Side-chain swaps in a minibinder against a YkgJ family protein

A loop phenylalanine, one helical turn beyond a tyrosine, marks this site on a YkgJ family cysteine cluster protein from Spirochaetota. Around the two rings lie arginines, a lysine and the target's C-terminal stretch. All structures and binding effects here were computed, and only experiments could confirm them.

The target sequence, possibly one domain of the protein: MNPAYEALLEKSREQIAFLKRQLKYLSRFDIKNFDHIVAAFHDEVFADIDCLDCANCCRVNGPVFLDTDIRQVCKQVGLDRESFVQDSLQINPEGGWRLREPGCQFLASDNRCSIYDDRPKHCQSYPHTHERRMAKGLERLVQTCGVCPAAYLIALKIIERFAQGNTK

The starting 75-residue binder: MLERRLREVREAIERGDEVGEVFRLLELAFDAADTEEDEDRVFDLARAIANRYPDNQEALVQVFNSLVQEKDERR

The two are predicted to dock like this:
């Protein structure tokens, strides 16, 4: 992992309580155009972040599979669906399925995903900062900040945008 | 003291007082809040202000979050 990204994650973990408090009330306001504002910050951050230099979410979390994702991935890579579920997946308490083993079997040594074009829906939308109803997603964003450097940078942009601390 | 500050904010909202005065009273109420539960009670009034003064909603959001940030920095 790029040392700059590791440093961002270290800072994020030190600031979890701060992030949680700052984003808590933003999630409860009815802020006009909030989804649009967050999506713009997402685009700004991902102009500079290179996930090939990171891949931390693939290593730490691994993918979440919905039933439709399992079907598509198995078709794409030639796996027997029932064997894949039995041998490689376990029920995810929060919904869907997760890999039984740590990491992701589809993550190559160069951080490329071997199923990139057919990634599970949760992988396609990760870190979930370019979506509808973003106010309801802010609590999840706090948790994601400890795993994803881009999520942390996006959270900081949100907090700065809605605070007076940068005025003189 | 918090109960008095909360009442002052609520009454100012109901009267439709000048928005700057309402923000000032909100800040005093937040300063009197000692726990997260108390801060949540102040937030409920912040949301009521946003509803009563819709043209000032963004300014209110910025003020309230700055109050939270300032309190956290003092810890």
């Amino acid at each position: 992992m790029n040392p700059a990204y590791e440093a961002l994650l270290e800072k994020s973990r030190e600031q979890i309580a701060f992030l949680k408090r700052q984003l808590k009330y933003l999630s409860r306001f009815d802020i006009k155009n909030f989804d649009h504002i967050v999506a713009a910050f997402h685009d700004e951050v991902f102009a500079d972040i290179d996930c090939l230099d990171c891949a931390n979410c693939c290593r730490v979390n691994g993918p979440v599979f919905l039933d439709t994702d399992i079907r598509q991935v198995c078709k794409q890579v030639g796996l027997d669906r029932e064997s894949f579920v039995q041998d490689s997946l376990q029920i995810n308490p929060e919904g869907g399925w997760r890999l039984r083993e740590p990491g992701c079997q589809f993550l190559a040594s160069d951080n490329r995903c071997s199923i990139y074009d057919d990634r599970p829906k949760h992988c396609q939308s990760y870190p979930h900062t370019h979506e509808r109803r973003m106010a309801k997603g802010l609590e999840r964003l706090v948790q994601t900040c400890g795993v994803c450097p881009a999520a942390y940078l996006i959270a900081l942009k949100i907090i700065e945008r809605f605070a007076q601390g940068n005025t003189k | 003291m918090l109960e008095r500050r909360l009442r002052e904010v609520r009454e100012a909202i109901e009267r439709g007082d000048e928005v700057g005065e309402v923000f000032r009273l909100l800040e005093l109420a937040f300063d009197a809040a000692d726990t997260e539960e108390d801060e949540d009670r102040v937030f409920d009034l912040a949301r009521a202000i946003a509803n009563r003064y819709p043209d000032n909603q963004e300014a209110l959001v910025q003020v309230f979050n700055s109050l939270v940030q300032e309190k956290d920095e003092r810890r």

The binder met the site with its third and fourth helices. Each mutant was compared with the working design, meaning the most favorable one up to that point. Swaps always refer to binder residues.

The first mutant combined Q57F and E70R in helix 4. Q57 had hydrogen-bonded to the backbone of target D30, while E70 had no lasting contact. Predicted affinity rose, and both swaps entered the working design. F57 lay against target F29, D30 and I31, R70 found no steady partner, and binder Q62 lost its hydrogen bond to the target R161 backbone. Covering nonpolar loop surface probably helped, though the swaps were not separated.

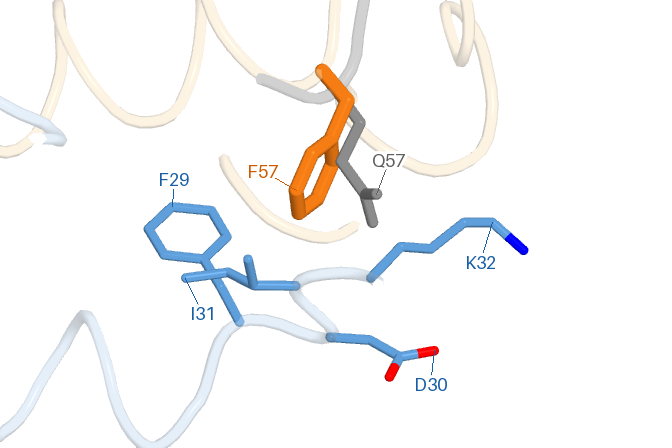
Q57F beside target F29, D30, I31 and K32, with the old side chain gray, the new one orange and target residues blue. Here and below, any dashes link polar atoms that lie close in one sampled model; the description keeps to bonds found in a majority of the models.

F43K came with D72Y. F43, in helix 3, had rested on target Y25, R28 and F29, and D72 had formed a salt bridge with target R21. The pair was predicted to destabilize the complex severely. No reliable binding arrangement emerged, perhaps because lysine put a positive charge near R28 while tyrosine removed the charge pairing with R21.

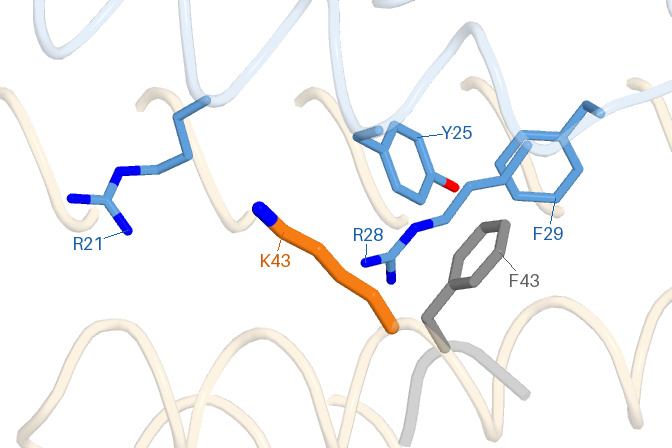
F43K with target R21, Y25, R28 and F29.

E58V and V61A altered the early part of helix 4, where E58 paired with target R161 and V61 touched target F29 and F162. Predicted affinity fell sharply. The binder could not be placed with confidence; a lost salt bridge, a gap beside the rings, or both could be responsible.

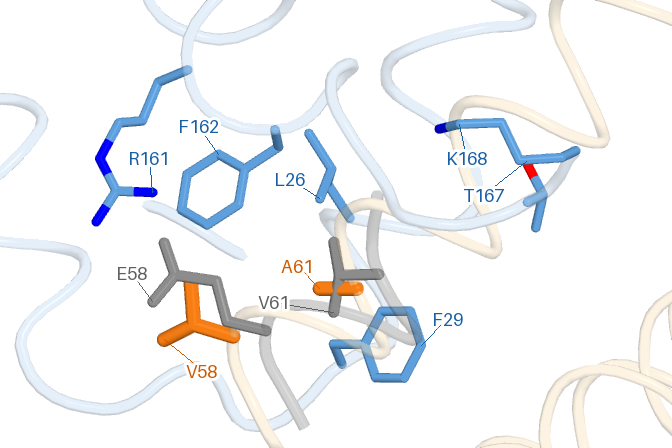
V61A and E58V near target L26, F29, R161 and F162.

Next were E39H and V68A. Binder E39 had been salt-bridged to target R21, and V68 had leaned on R21 and Y25. The result was computed to be highly unfavorable. With the docking uncertain, I could only infer that losing charge and bulk around the same arginine was costly.

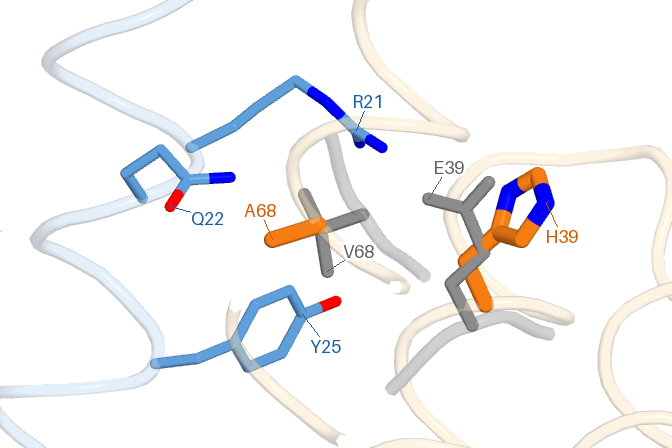
V68A and E39H, laid onto the earlier design's pose, with target R21, Q22 and Y25.

F30P and F64G replaced two binder phenylalanines. F30, in helix 2, only grazed target R21, whereas F64 sat against target Y25 and F29. Predicted affinity dropped steeply, and no dependable complex was modelled. Proline and glycine both tend to weaken helices, so the fold may have suffered along with the aromatic contact.

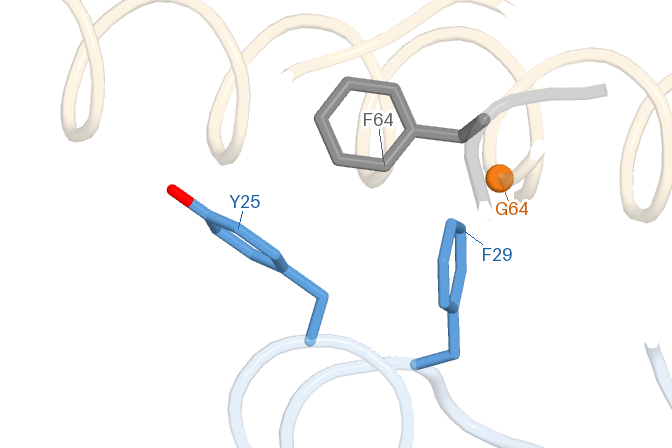
F64G, overlaid on the earlier design's pose, with target Y25 and F29.

Another mutant joined F43N, at the ring touching target Y25, R28 and F29, with S66T, at a serine hydrogen-bonded to the target Q164 backbone. This was predicted to be strongly destabilizing. The binder's position was unresolved. Both mutants lacking F43 had fared badly, suggesting that the ring mattered, although each carried a second swap.

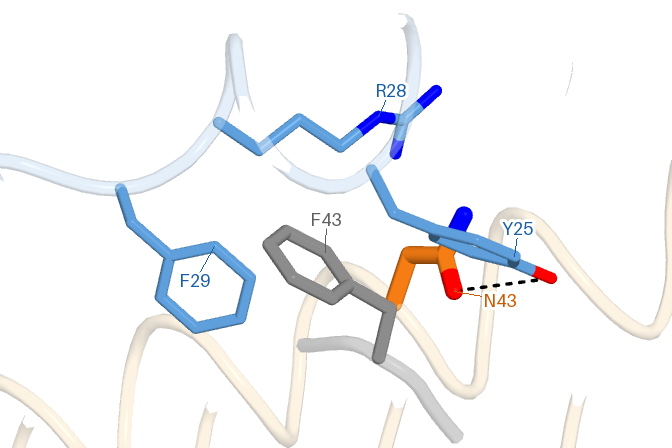
F43N against target Y25, R28 and F29.

Q69K and D72E lay late in helix 4, where Q69 touched target F18 and D72 paired with target R21. Predicted affinity was essentially unchanged, and the working design stayed as it was. K69 still met F18, and E72 kept the salt bridge while also reaching F18. Binder D40 lost its pairing with target R28, but small contacts appeared elsewhere, so gains and losses may have cancelled.

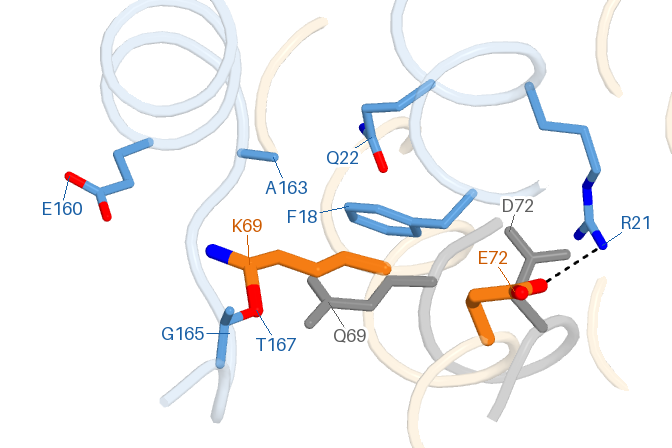
Q69K and D72E among target F18, R21, Q22, E160 and A163.

V61L and F64I reshaped the side chains flanking target F29; V61 also touched target F162, and F64 target Y25. The combination was computed to be very unfavorable. No trustworthy pose remained. Both replacements were hydrophobic, which suggested that shape mattered here as well as greasiness.

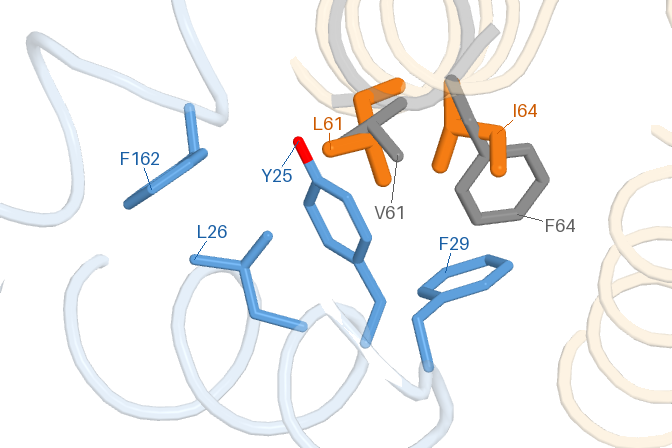
V61L and F64I with target Y25, L26, F29 and F162.

D40R reversed a charge in helix 3, where the aspartate had bridged to target K24 and R28 and hydrogen-bonded to Y25. Predicted affinity plunged. The complex lost its defined arrangement, most likely because arginine faced positive neighbors that had attracted the acid.

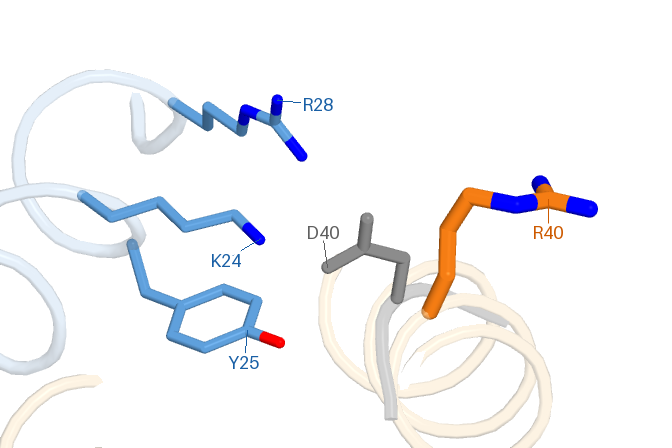
D40R facing target K24, Y25 and R28.

A46G and R47V changed helix 3 residues that just brushed target F29 and R28, respectively. Together they were predicted to destabilize the complex greatly, leaving no credible pose. Such light contacts did not explain this, though glycine and valine both favor helices less than the residues they replaced.

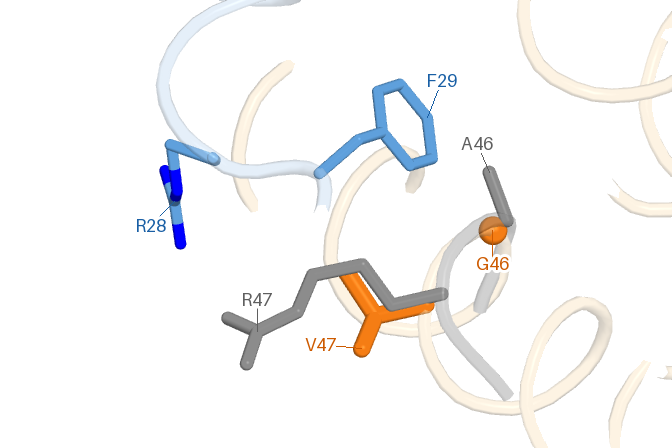
R47V and A46G near target R28 and F29.

E58Y put a ring in place of the glutamate paired with target R161. Predicted affinity fell. Y58 hydrogen-bonded to the side chain and backbone of R161 and lay against R161 and F162, but these contacts apparently did not repay the lost charge attraction.

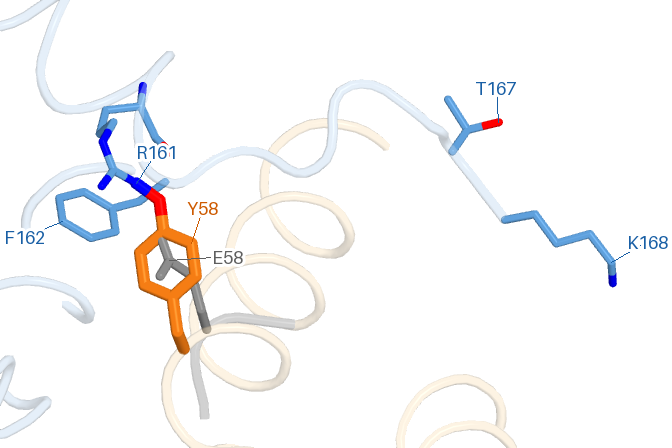
E58Y beside target R161 and F162.

V68L added a carbon to the side chain nestled against target R21 and Y25. The computed effect was severely unfavorable. No convincing placement was found. Since the mutant with alanine here had also fared badly, the space may suit valine's size and branching, though only leucine was tested alone.

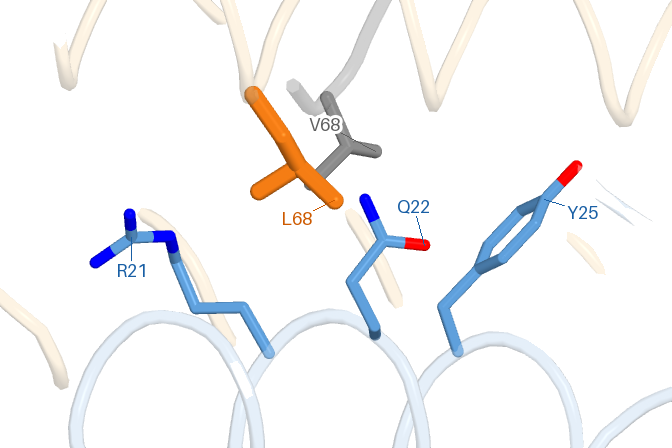
V68L with target R21, Q22 and Y25.

A46N was paired with K71R. Binder A46 had only skimmed target F29, and K71 target R21. Predicted affinity fell a long way, and the binding mode became uncertain. The contacts offered little explanation, although both mutants that replaced A46 had introduced a poorer helix former.

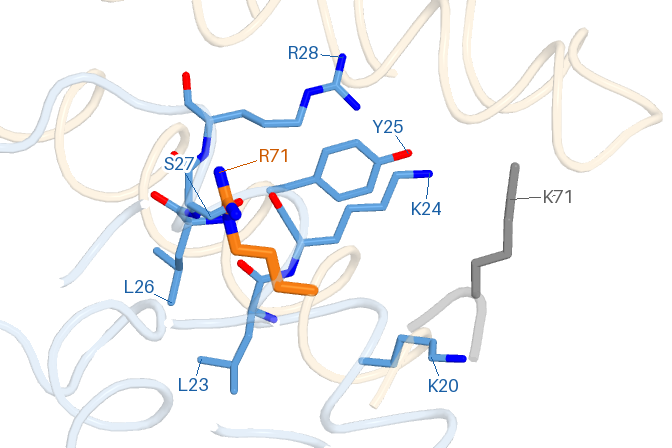
K71R, superposed on the earlier design's pose, with target K20, K24, Y25 and R28.

F57H exchanged the ring covering target F29, D30 and I31 for a smaller, polar one. The swap was computed to be unfavorable. H57 touched D30 and hydrogen-bonded to its backbone, as the original glutamine had, but no longer reached F29 or I31. Nonpolar coverage thus seemed worth more than that bond.

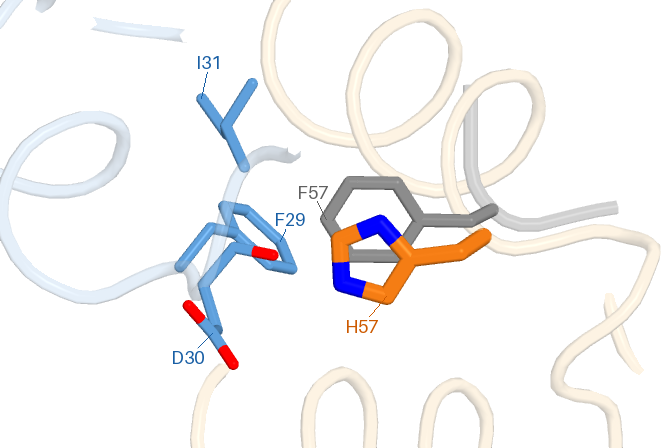
F57H at target F29, D30 and I31.

N65M replaced a helix 4 asparagine that touched target L26 and made a backbone hydrogen bond with target Q22. It was predicted to stabilize the complex greatly and became the working design. M65 kept that bond and spread across target Q22, Y25, L26 and A163. Binder R47 also settled on target F29, while Q62 left target F162. The flexible, nonpolar methionine probably filled a hollow that asparagine had left partly empty.

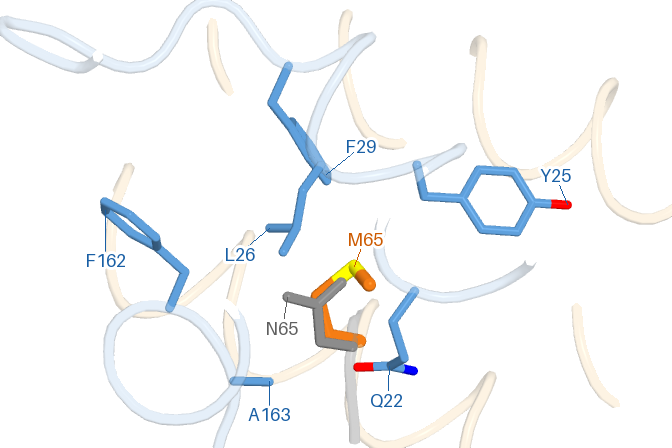
N65M among target Q22, Y25, L26, F29, F162 and A163.

Q62H and Q69R followed, at glutamines then touching target Q164 and F18, respectively. Predicted affinity rose, and both were carried forward. H62 met target F162. R69 extended over target F18, Q22 and A163 to G165, forming a salt bridge with E160 and a hydrogen bond to the A163 backbone. Binder R70 now bonded to the target Q164 backbone, while the bridge from binder E58 to target R161 disappeared. Arginine's reach and branched tip may have supplied what lysine had not, but the background differed and H62 could have contributed.

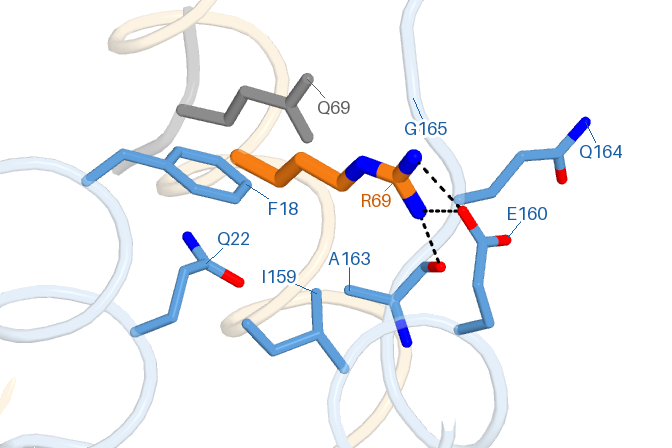
Q69R with target F18, Q22, E160, A163, Q164 and G165.

E73F replaced a late helix 4 glutamate that touched target G165 and hydrogen-bonded to the side chain and backbone of N166. The swap was predicted to destabilize the complex heavily. No well-defined pose survived, plausibly because a phenyl ring cannot make those bonds with the polar tail.

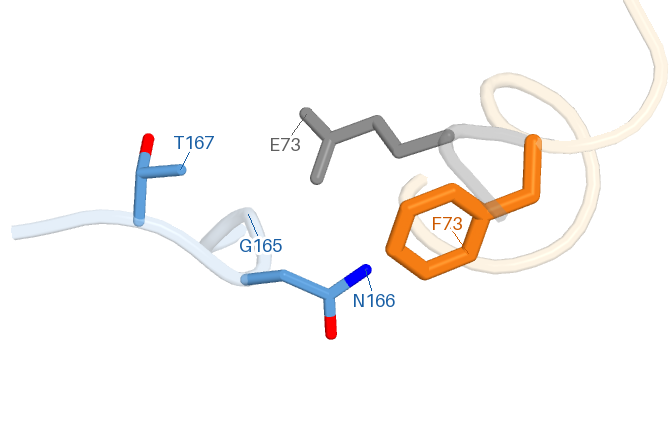
E73F, laid onto the earlier design's pose, with target G165, N166 and T167.

The best design overall carried Q57F, Q62H, N65M, Q69R and E70R. Its interface was modelled with confidence, and its predicted affinity was far above the start.

Its sequence: MLERRLREVREAIERGDEVGEVFRLLELAFDAADTEEDEDRVFDLARAIANRYPDNFEALVHVFMSLVRRKDERR

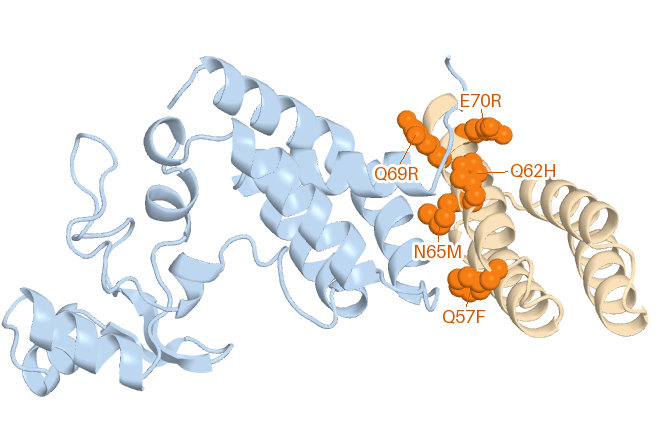
The final complex, with the target pale blue, the binder pale orange and side chains differing from the start as orange spheres.

The predictions favored a closely fitted nonpolar face over target Y25, L26 and F29. Single swaps supported phenylalanine at binder position 57, methionine at 65 and valine at 68. Paired swaps suggested, less directly, keeping F43, V61 and F64.

Around that face, the predictions favored matching charges and hydrogen bonds: binder D40 by target K24 and R28, probably acids at 39 and 72 by target R21, and binder R69 and E73 along the target's C-terminal stretch. Glutamate was preferred to tyrosine at 58, although its salt bridge did not persist. The changes to avoid were a positive charge at 40, aromatics in place of these acids, reshaping of the snug valines and, more tentatively, poor helix formers even where contact with the target was slight.